A proline set among acidic loop residues was the most distinctive feature of the site on the target, a DUF1971 domain-containing protein from Sphingopyxis. The binder was a nanobody, numbered here sequentially along its chain. All structures and binding outcomes came from calculation, and none was measured.

Target sequence: MRGARLPDDCAAYRRLGPFTTATLPPGLLRAHALKPGCCGLATIAAGHIGIVWEDAPDRSIRLGAGDNIVIAPERRHHIAVDGEFTLEIGLNRQSESAVVESAAAKA

Starting nanobody: EVQLVESGGGLVQAGESLRLSCAASGSLSNIDFMGWYRQPPGKQREGVAAIFNDGSTYYAESVKGRFAISKANAKNTVYLQMNSLRPEDTAVYYCKVFANLRDYWGQGTQVTVSS

Folding the sequences together gives this model.
């Protein structure tokens, strides 16, 4: 999957990774969710990973090099792995002002 | 090398119950989740229920409150308790295991609910 977009009202505030098979934090392999107002942009530079959605396991997806995916705030998920990969995660935060402005503009 | 064996299907009357079982065998390790799907006559296969490694569950809206999924970790076995069956639950039920970024499917077991 290519061309995934962050919501218009999110701005990058932290980068995690790059992670490999050897360095991936184990907590990402267990069900977790991003905090309210925080979105993730996962980008696969090499290999494959899976994203498993605990609220929609039939929508779980395998991603390869060049793919990215947006992870919404508060949505329970985890990363599935098998074999070598390189994964970067950008964390993005909605500002209070941007959230208000975006809601008014996008209605 | 990986085999999923479903059992427990059959013909029942509306309002009755069935319990499906699915045992995973072979060299399957690192199971991420196990679940049940069904294909009603003339329709696409649809998800029914899933159980994840941490014990949490997912249910399709049409079966919530009537179906219960469970697992026996030591046996790599998943169960589906189907209560208050309706004719619309008639379908071939498939076990699925997601492991190692791959889907593994059983051959299916027929469930037929007559009115």
């Amino acid at each position: 999957m290519r061309g995934a977009r962050l919501p218009d009202d999110c701005a990058a505030y932290r980068r995690l990774g790059p992670f490999t098979t050897a360095t991936l934090p184990p907590g990402l392999l267990r069900a977790h969710a991003l905090k309210p107002g925080c979105c993730g942009l996962a980008t696969i530079a090499a290999g494959h990973i899976g994203i498993v959605w605990e609220d929609a396991p039939d929508r779980s997806i395998r991603l390869g090099a060049g793919d990215n995916i947006v992870i919404a705030p508060e949505r329970r998920h985890h990363i599935a792995v098998d074999g070598e990969f390189t994964l970067e995660i950008g964390l993005n935060r909605q500002s209070e002002s941007a959230v208000v402005e975006s809601a008014a503009a996008k209605a | 090398e990986v085999q999923l064996v479903e059992s427990g299907g059959g013909l029942v009357q509306a309002g009755e119950s069935l319990r499906l079982s699915c045992a995973a065998s072979g060299s399957l390790s690192n199971i991420d989740f196990m679940g049940w799907y069904r294909q009603p006559p003339g329709k696409q296969r649809e998800g029914v229920a899933a159980i994840f490694n941490d014990g949490s569950t997912y249910y399709a809206e049409s079966v919530k409150g009537r179906f219960a999924i469970s697992k026996a970790n030591a046996k790599n076995t998943v169960y589906l308790q189907m209560n208050s069956l309706r004719p619309e639950d008639t379908a071939v039920y498939y076990c699925k295991v997601f492991a190692n970024l791959r889907d593994y499917w059983g051959q299916g077991t027929q469930v037929t609910v007559s009115s």

## Mutant 1: position 33

In the binder's CDR1, phenylalanine 33, which lay against target Val52 and Pro57, was changed to tryptophan. The swap was predicted to be strongly deleterious relative to the starting design. No reliable binding geometry emerged, possibly because the larger ring lacked room among its existing neighbors.

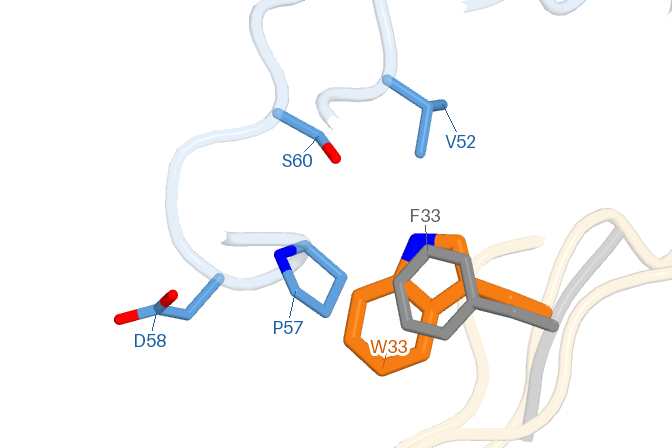
Phenylalanine 33 (gray) to tryptophan (orange), with target Val52, Pro57, Asp58 and Ser60 in blue. Each close-up shows one of several predicted models, with close polar atoms joined by dashes; some don't hold up in repeat predictions, and the text doesn't count them.

## Mutant 2: position 58

The swap of tyrosine 58 to histidine altered a CDR2 residue that touched target Asp55 and Pro57. The calculation disfavored it and could not place the nanobody with confidence. The smaller, more polar ring may have covered the proline less well without offering a dependable charge in return.

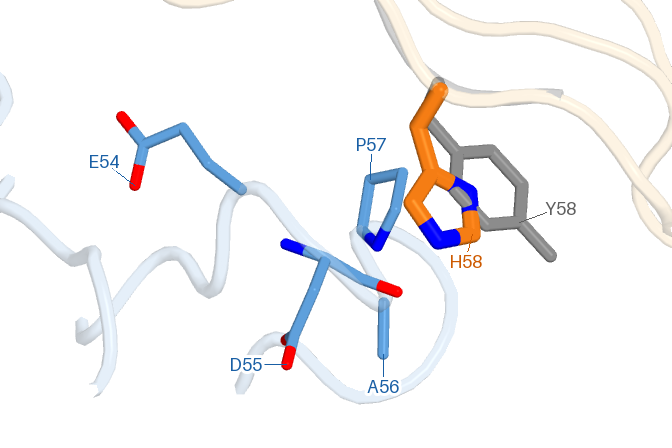
Tyrosine 58 to histidine, overlaid on the earlier design's pose near target Asp55 and Pro57.

## Mutant 3: positions 32 and 101

This mutant combined aspartate 32 to threonine in CDR1 with leucine 101 to arginine in CDR3. The aspartate had hydrogen-bonded to target His78, and the leucine had rested on target His48, Ile49, Ala80, Val81 and Asp82. The pair was strongly disfavored, leaving no credible complex. A charge forced onto a partly nonpolar patch or a lost hydrogen bond could have been responsible.

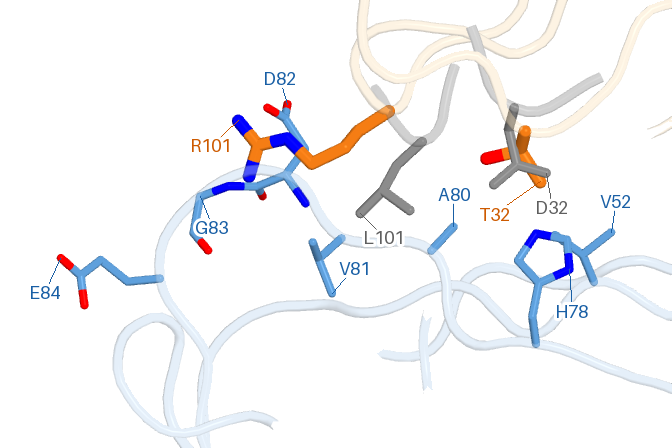
Aspartate 32 to threonine and leucine 101 to arginine, overlaid on the earlier pose near target His78, Ala80, Val81 and Asp82.

## Mutant 4: position 52

Phenylalanine 52 in CDR2, which contacted target Val52, Glu54 and Pro57, was changed to tyrosine. This was predicted to be deleterious, and the starting design remained the best so far. The binding geometry became uncertain, perhaps because the added hydroxyl did not fit a closely packed spot.

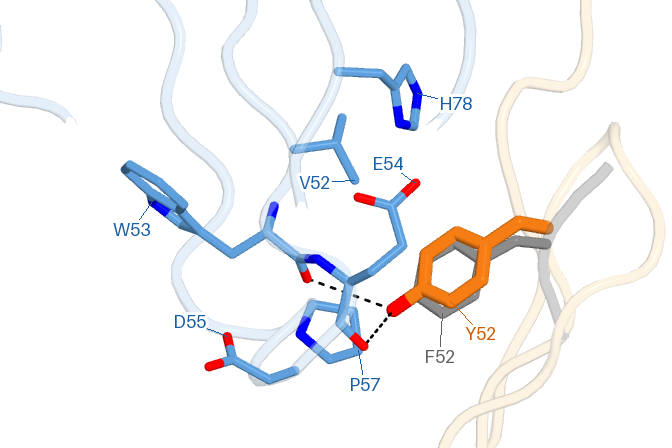
Phenylalanine 52 to tyrosine, beside target Val52, Glu54 and Pro57.

## Mutant 5: positions 33 and 52

Phenylalanine 33 to tryptophan was paired with phenylalanine 52 to valine. Both binder rings had touched target Val52 and Pro57, and the second also reached target Glu54. The calculation favored the combination, which became the best design so far.

Binder Trp33 kept the old contacts, added target Asp58 and hydrogen-bonded to the backbone of target Pro57, while the new valine retained target Glu54 and Pro57. Elsewhere, binder Asp32 shifted its packing from target His78 to Val52 and Ala80, binder Tyr58 left target Asp55, and binder Asp54 approached the like charge of target Glu54. Since tryptophan alone had been strongly disfavored, the smaller valine probably made room for it.

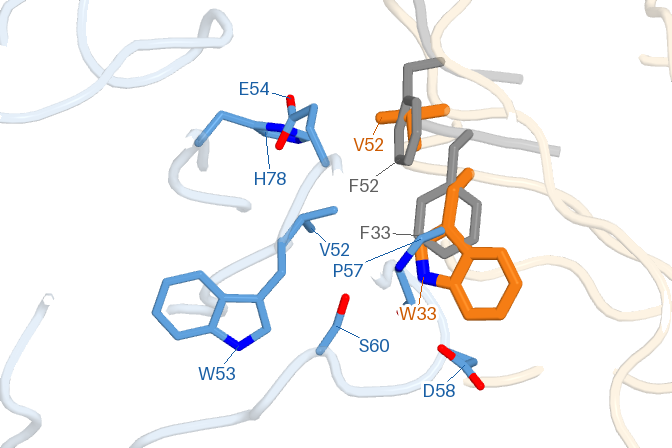
Phenylalanine 33 to tryptophan and phenylalanine 52 to valine, with target Val52, Glu54, Pro57 and Asp58.

## Mutant 6: positions 33 and 100

Tryptophan 33 to phenylalanine was combined with asparagine 100 to arginine in CDR3. The tryptophan had engaged target Val52, Pro57 and Asp58, and the asparagine had touched target Asp82. The result was predicted to be neutral, and neither swap was kept. Binder Phe33 contacted only target Pro57, whereas binder Arg100 added a salt bridge to target Asp82, so a loss and a gain may have cancelled.

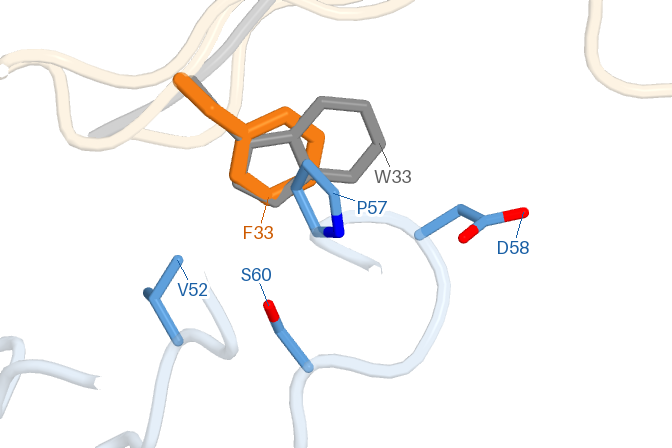
Tryptophan 33 to phenylalanine, near target Val52, Pro57, Asp58 and Ser60.

## Mutant 7: positions 52 and 101

The binder swaps were valine 52 to phenylalanine and leucine 101 to phenylalanine. The valine had touched target Glu54 and Pro57, while the leucine lay on the patch around target Ile49 and Ala80 and bonded through its backbone to target Arg62. The calculation strongly disfavored this mutant and found no dependable complex. It restored the apparently crowded ring pair of mutant 1, so the effect at position 101 could not be separated.

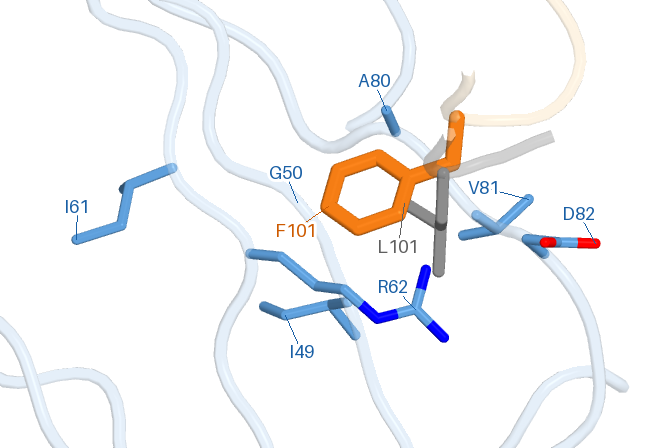
Leucine 101 to phenylalanine, among target Ile49, Arg62, Ala80 and Val81.

## Mutant 8: position 56

Serine 56, a CDR2 residue in contact with target Glu54, was changed to tryptophan. A strongly deleterious effect was predicted, with no well-defined placement of the nanobody. The space beside the glutamate probably suited a small polar group better than a bulky ring.

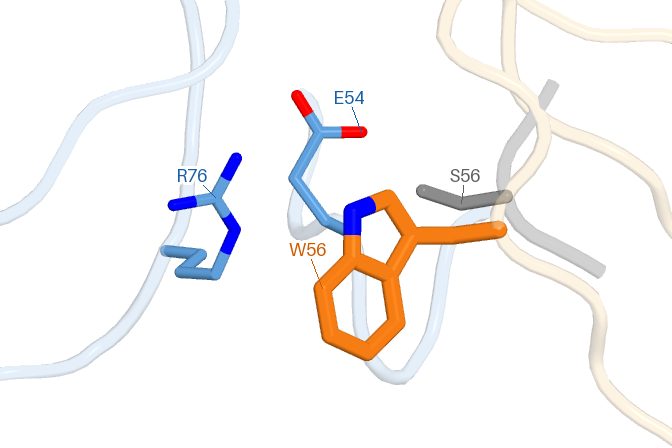
Serine 56 to tryptophan, beside target Glu54 and Arg76.

## Mutant 9: positions 98 and 103

In CDR3, phenylalanine 98 to valine accompanied aspartate 103 to phenylalanine. The original ring had covered target Val52, and the aspartate had formed a salt bridge with target Arg62. Together the swaps were strongly disfavored by the calculation. The complex was too uncertain to interpret, but reduced nonpolar contact and loss of the charge pair were both plausible causes.

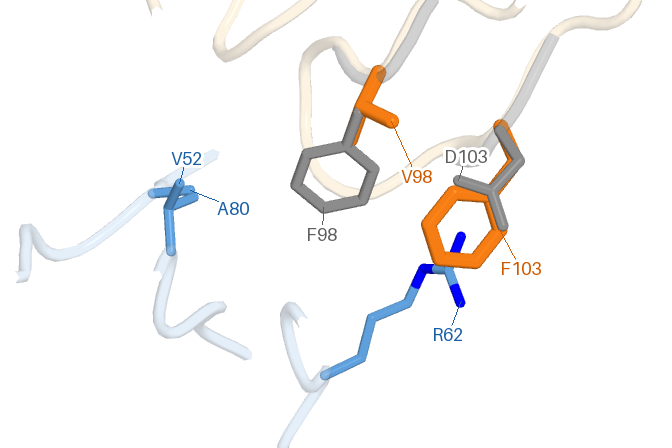
Phenylalanine 98 to valine and aspartate 103 to phenylalanine, overlaid on the earlier pose with target Val52, Arg62 and Ala80.

## Mutant 10: positions 98 and 102

Phenylalanine 98 to asparagine was tested with arginine 102 to serine, also in CDR3. The ring had rested on target Val52, whereas the arginine only grazed target Arg62. This mutant was predicted to be strongly deleterious and gave no trustworthy geometry. Loss of the ring seemed the likelier cause, given how little the arginine touched, although neither swap was tested alone.

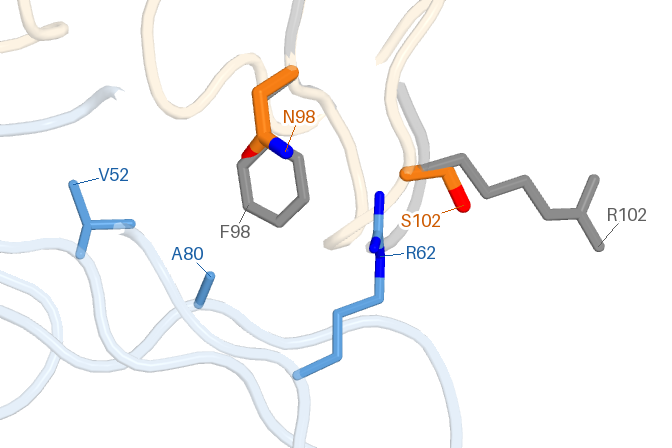
Phenylalanine 98 to asparagine and arginine 102 to serine, overlaid on the earlier pose with target Val52, Arg62 and Ala80.

## Mutant 11: positions 102 and 103

Two binder swaps preserved charge: arginine 102 to lysine and aspartate 103 to glutamate. The arginine had brushed target Arg62, with which the aspartate formed its salt bridge. The calculation disfavored the pair. Neither new residue held a consistent contact with the target, suggesting that the bridge depended on side-chain geometry as well as charge.

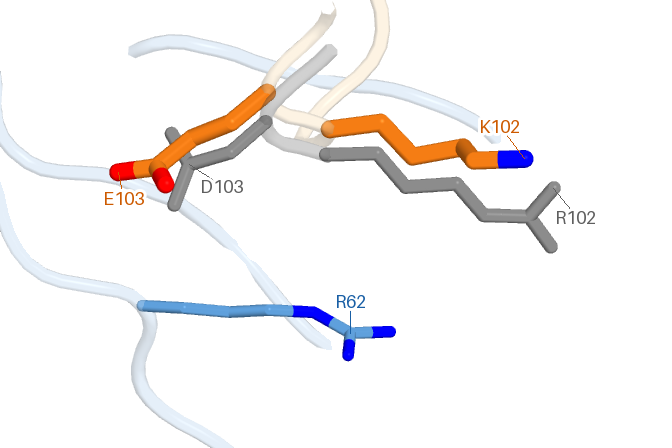
Arginine 102 to lysine and aspartate 103 to glutamate, near target Arg62.

## Mutant 12: positions 52 and 101

Valine 52 to phenylalanine was next joined by leucine 101 to asparagine. These binder residues had contacted the target's Glu54 and Pro57 and its patch around Ile49 and Ala80, respectively. The prediction was strongly deleterious, with no convincing bound arrangement. Renewed crowding of binder Trp33 could have sufficed, though a polar amide may also have been a poor substitute for leucine.

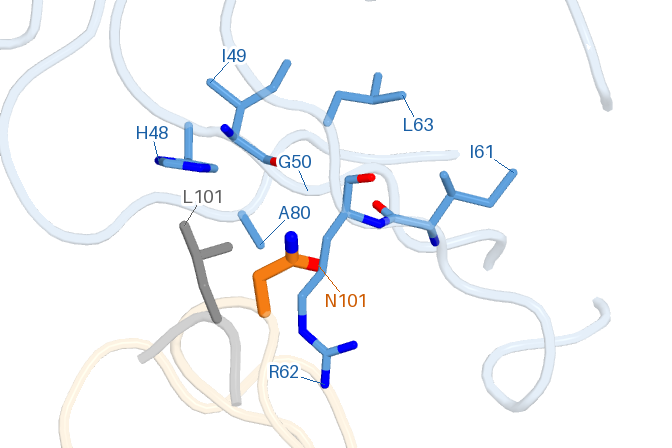
Leucine 101 to asparagine, overlaid on the earlier pose among target His48, Ile49, Arg62 and Ala80.

## Mutant 13: position 58

Tyrosine 58 in CDR2, by now touching only target Pro57, was changed to lysine. The swap was predicted to be strongly beneficial and was carried forward in the best design so far. The lysine lay along target Pro57 and Asp58 and formed a salt bridge with the latter. Its hydrocarbon stem apparently preserved the proline contact while its charged tip complemented the acidic loop, something the shorter, mostly uncharged histidine was unlikely to achieve.

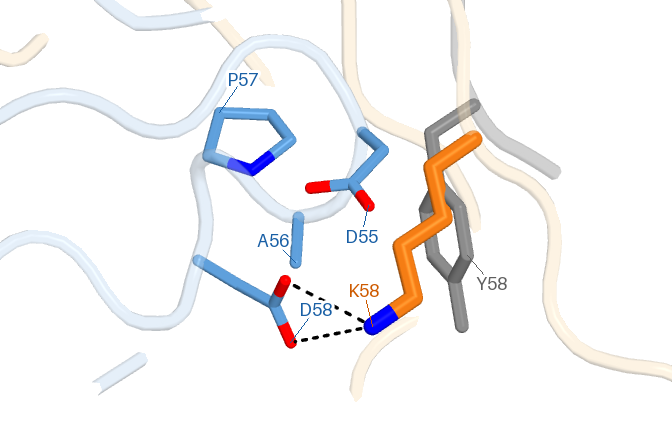
Tyrosine 58 to lysine, beside target Asp55, Ala56, Pro57 and Asp58.

## Mutant 14: position 98

The swap of phenylalanine 98 to arginine replaced a CDR3 ring that now contacted target Val52 and Arg62. It was strongly disfavored, and the calculation settled on no reliable complex. Arginine would probably have covered the valine poorly and brought a positive charge close to another.

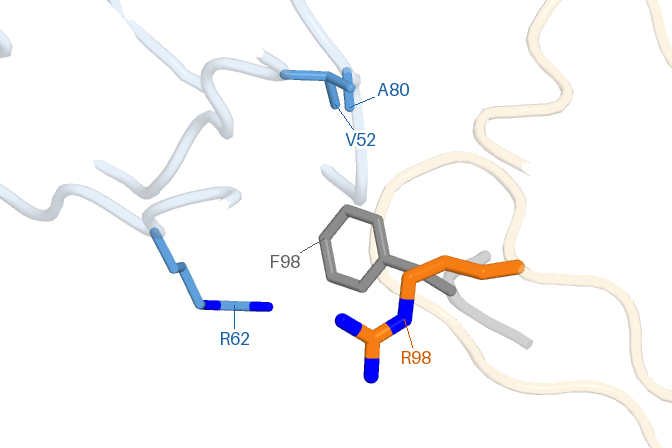
Phenylalanine 98 to arginine, with target Val52, Arg62 and Ala80.

## Mutant 15: positions 32 and 58

Aspartate 32 to asparagine was combined with lysine 58 to tyrosine. The binder's aspartate had touched target Val52 and Ala80 and hydrogen-bonded to His78, while its lysine engaged target Pro57 and Asp58. The calculation strongly disfavored the mutant. Asparagine kept the aspartate's contacts, but tyrosine merely skimmed target Asp55 and Pro57, and binder Ser56 lost target Glu54. In light of mutant 13, the missing salt bridge was the likelier cause.

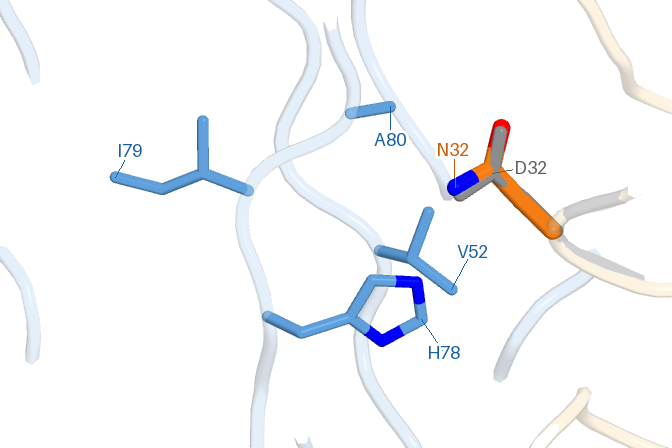
Aspartate 32 to asparagine, near target Val52, His78 and Ala80.

## Mutant 16: position 54

Aspartate 54 in CDR2 was changed to tryptophan. It had touched target Ala31 and formed a salt bridge with target Arg76, while sitting near the like-charged target Glu54. The swap was predicted to be strongly deleterious. Tryptophan contacted target Arg30 instead, and binder Lys58 no longer packed against target Asp58. Losing the bridge to the target's Arg76 probably outweighed any relief from repulsion.

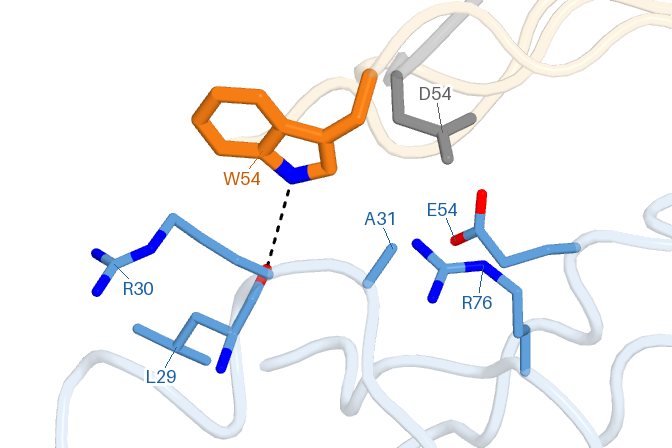
Aspartate 54 to tryptophan, among target Arg30, Ala31, Glu54 and Arg76.

## The final design and the target's preferences

The best design overall was mutant 13, which carried phenylalanine 33 to tryptophan, phenylalanine 52 to valine and tyrosine 58 to lysine. It was strongly favored over the start, and its interface was predicted with confidence.

Final nanobody: EVQLVESGGGLVQAGESLRLSCAASGSLSNIDWMGWYRQPPGKQREGVAAIVNDGSTKYAESVKGRFAISKANAKNTVYLQMNSLRPEDTAVYYCKVFANLRDYWGQGTQVTVSS

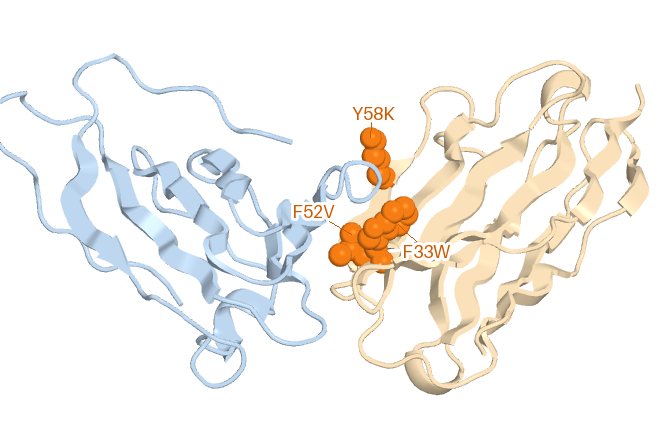
The final complex, with the target in pale blue, the binder in pale orange and the side chains that differ from the start as orange spheres.

The predictions favored a binder that surrounded target Pro57 and matched the nearby charges. Binder Trp33 covered target Val52, Pro57 and Asp58 and hydrogen-bonded to the proline's backbone and to target Ser60, but was favored only alongside the small valine at binder position 52. Lysine at binder position 58 paired with target Asp58, and aspartates at binder positions 54 and 103 paired with target Arg76 and Arg62.

On the target's strands, the predictions favored nonpolar cover, with binder Phe98 over target Val52 and binder Leu101 near target Ile49 and Ala80, although the leucine was never changed alone. Binder position 32 supplied a hydrogen bond to target His78 as either aspartate or asparagine. The calculations argued against pairing tryptophan 33 with phenylalanine 52, placing tryptophan at binder position 54 or 56, replacing the ring at position 98, or disturbing the salt bridges, even with swaps that preserved charge.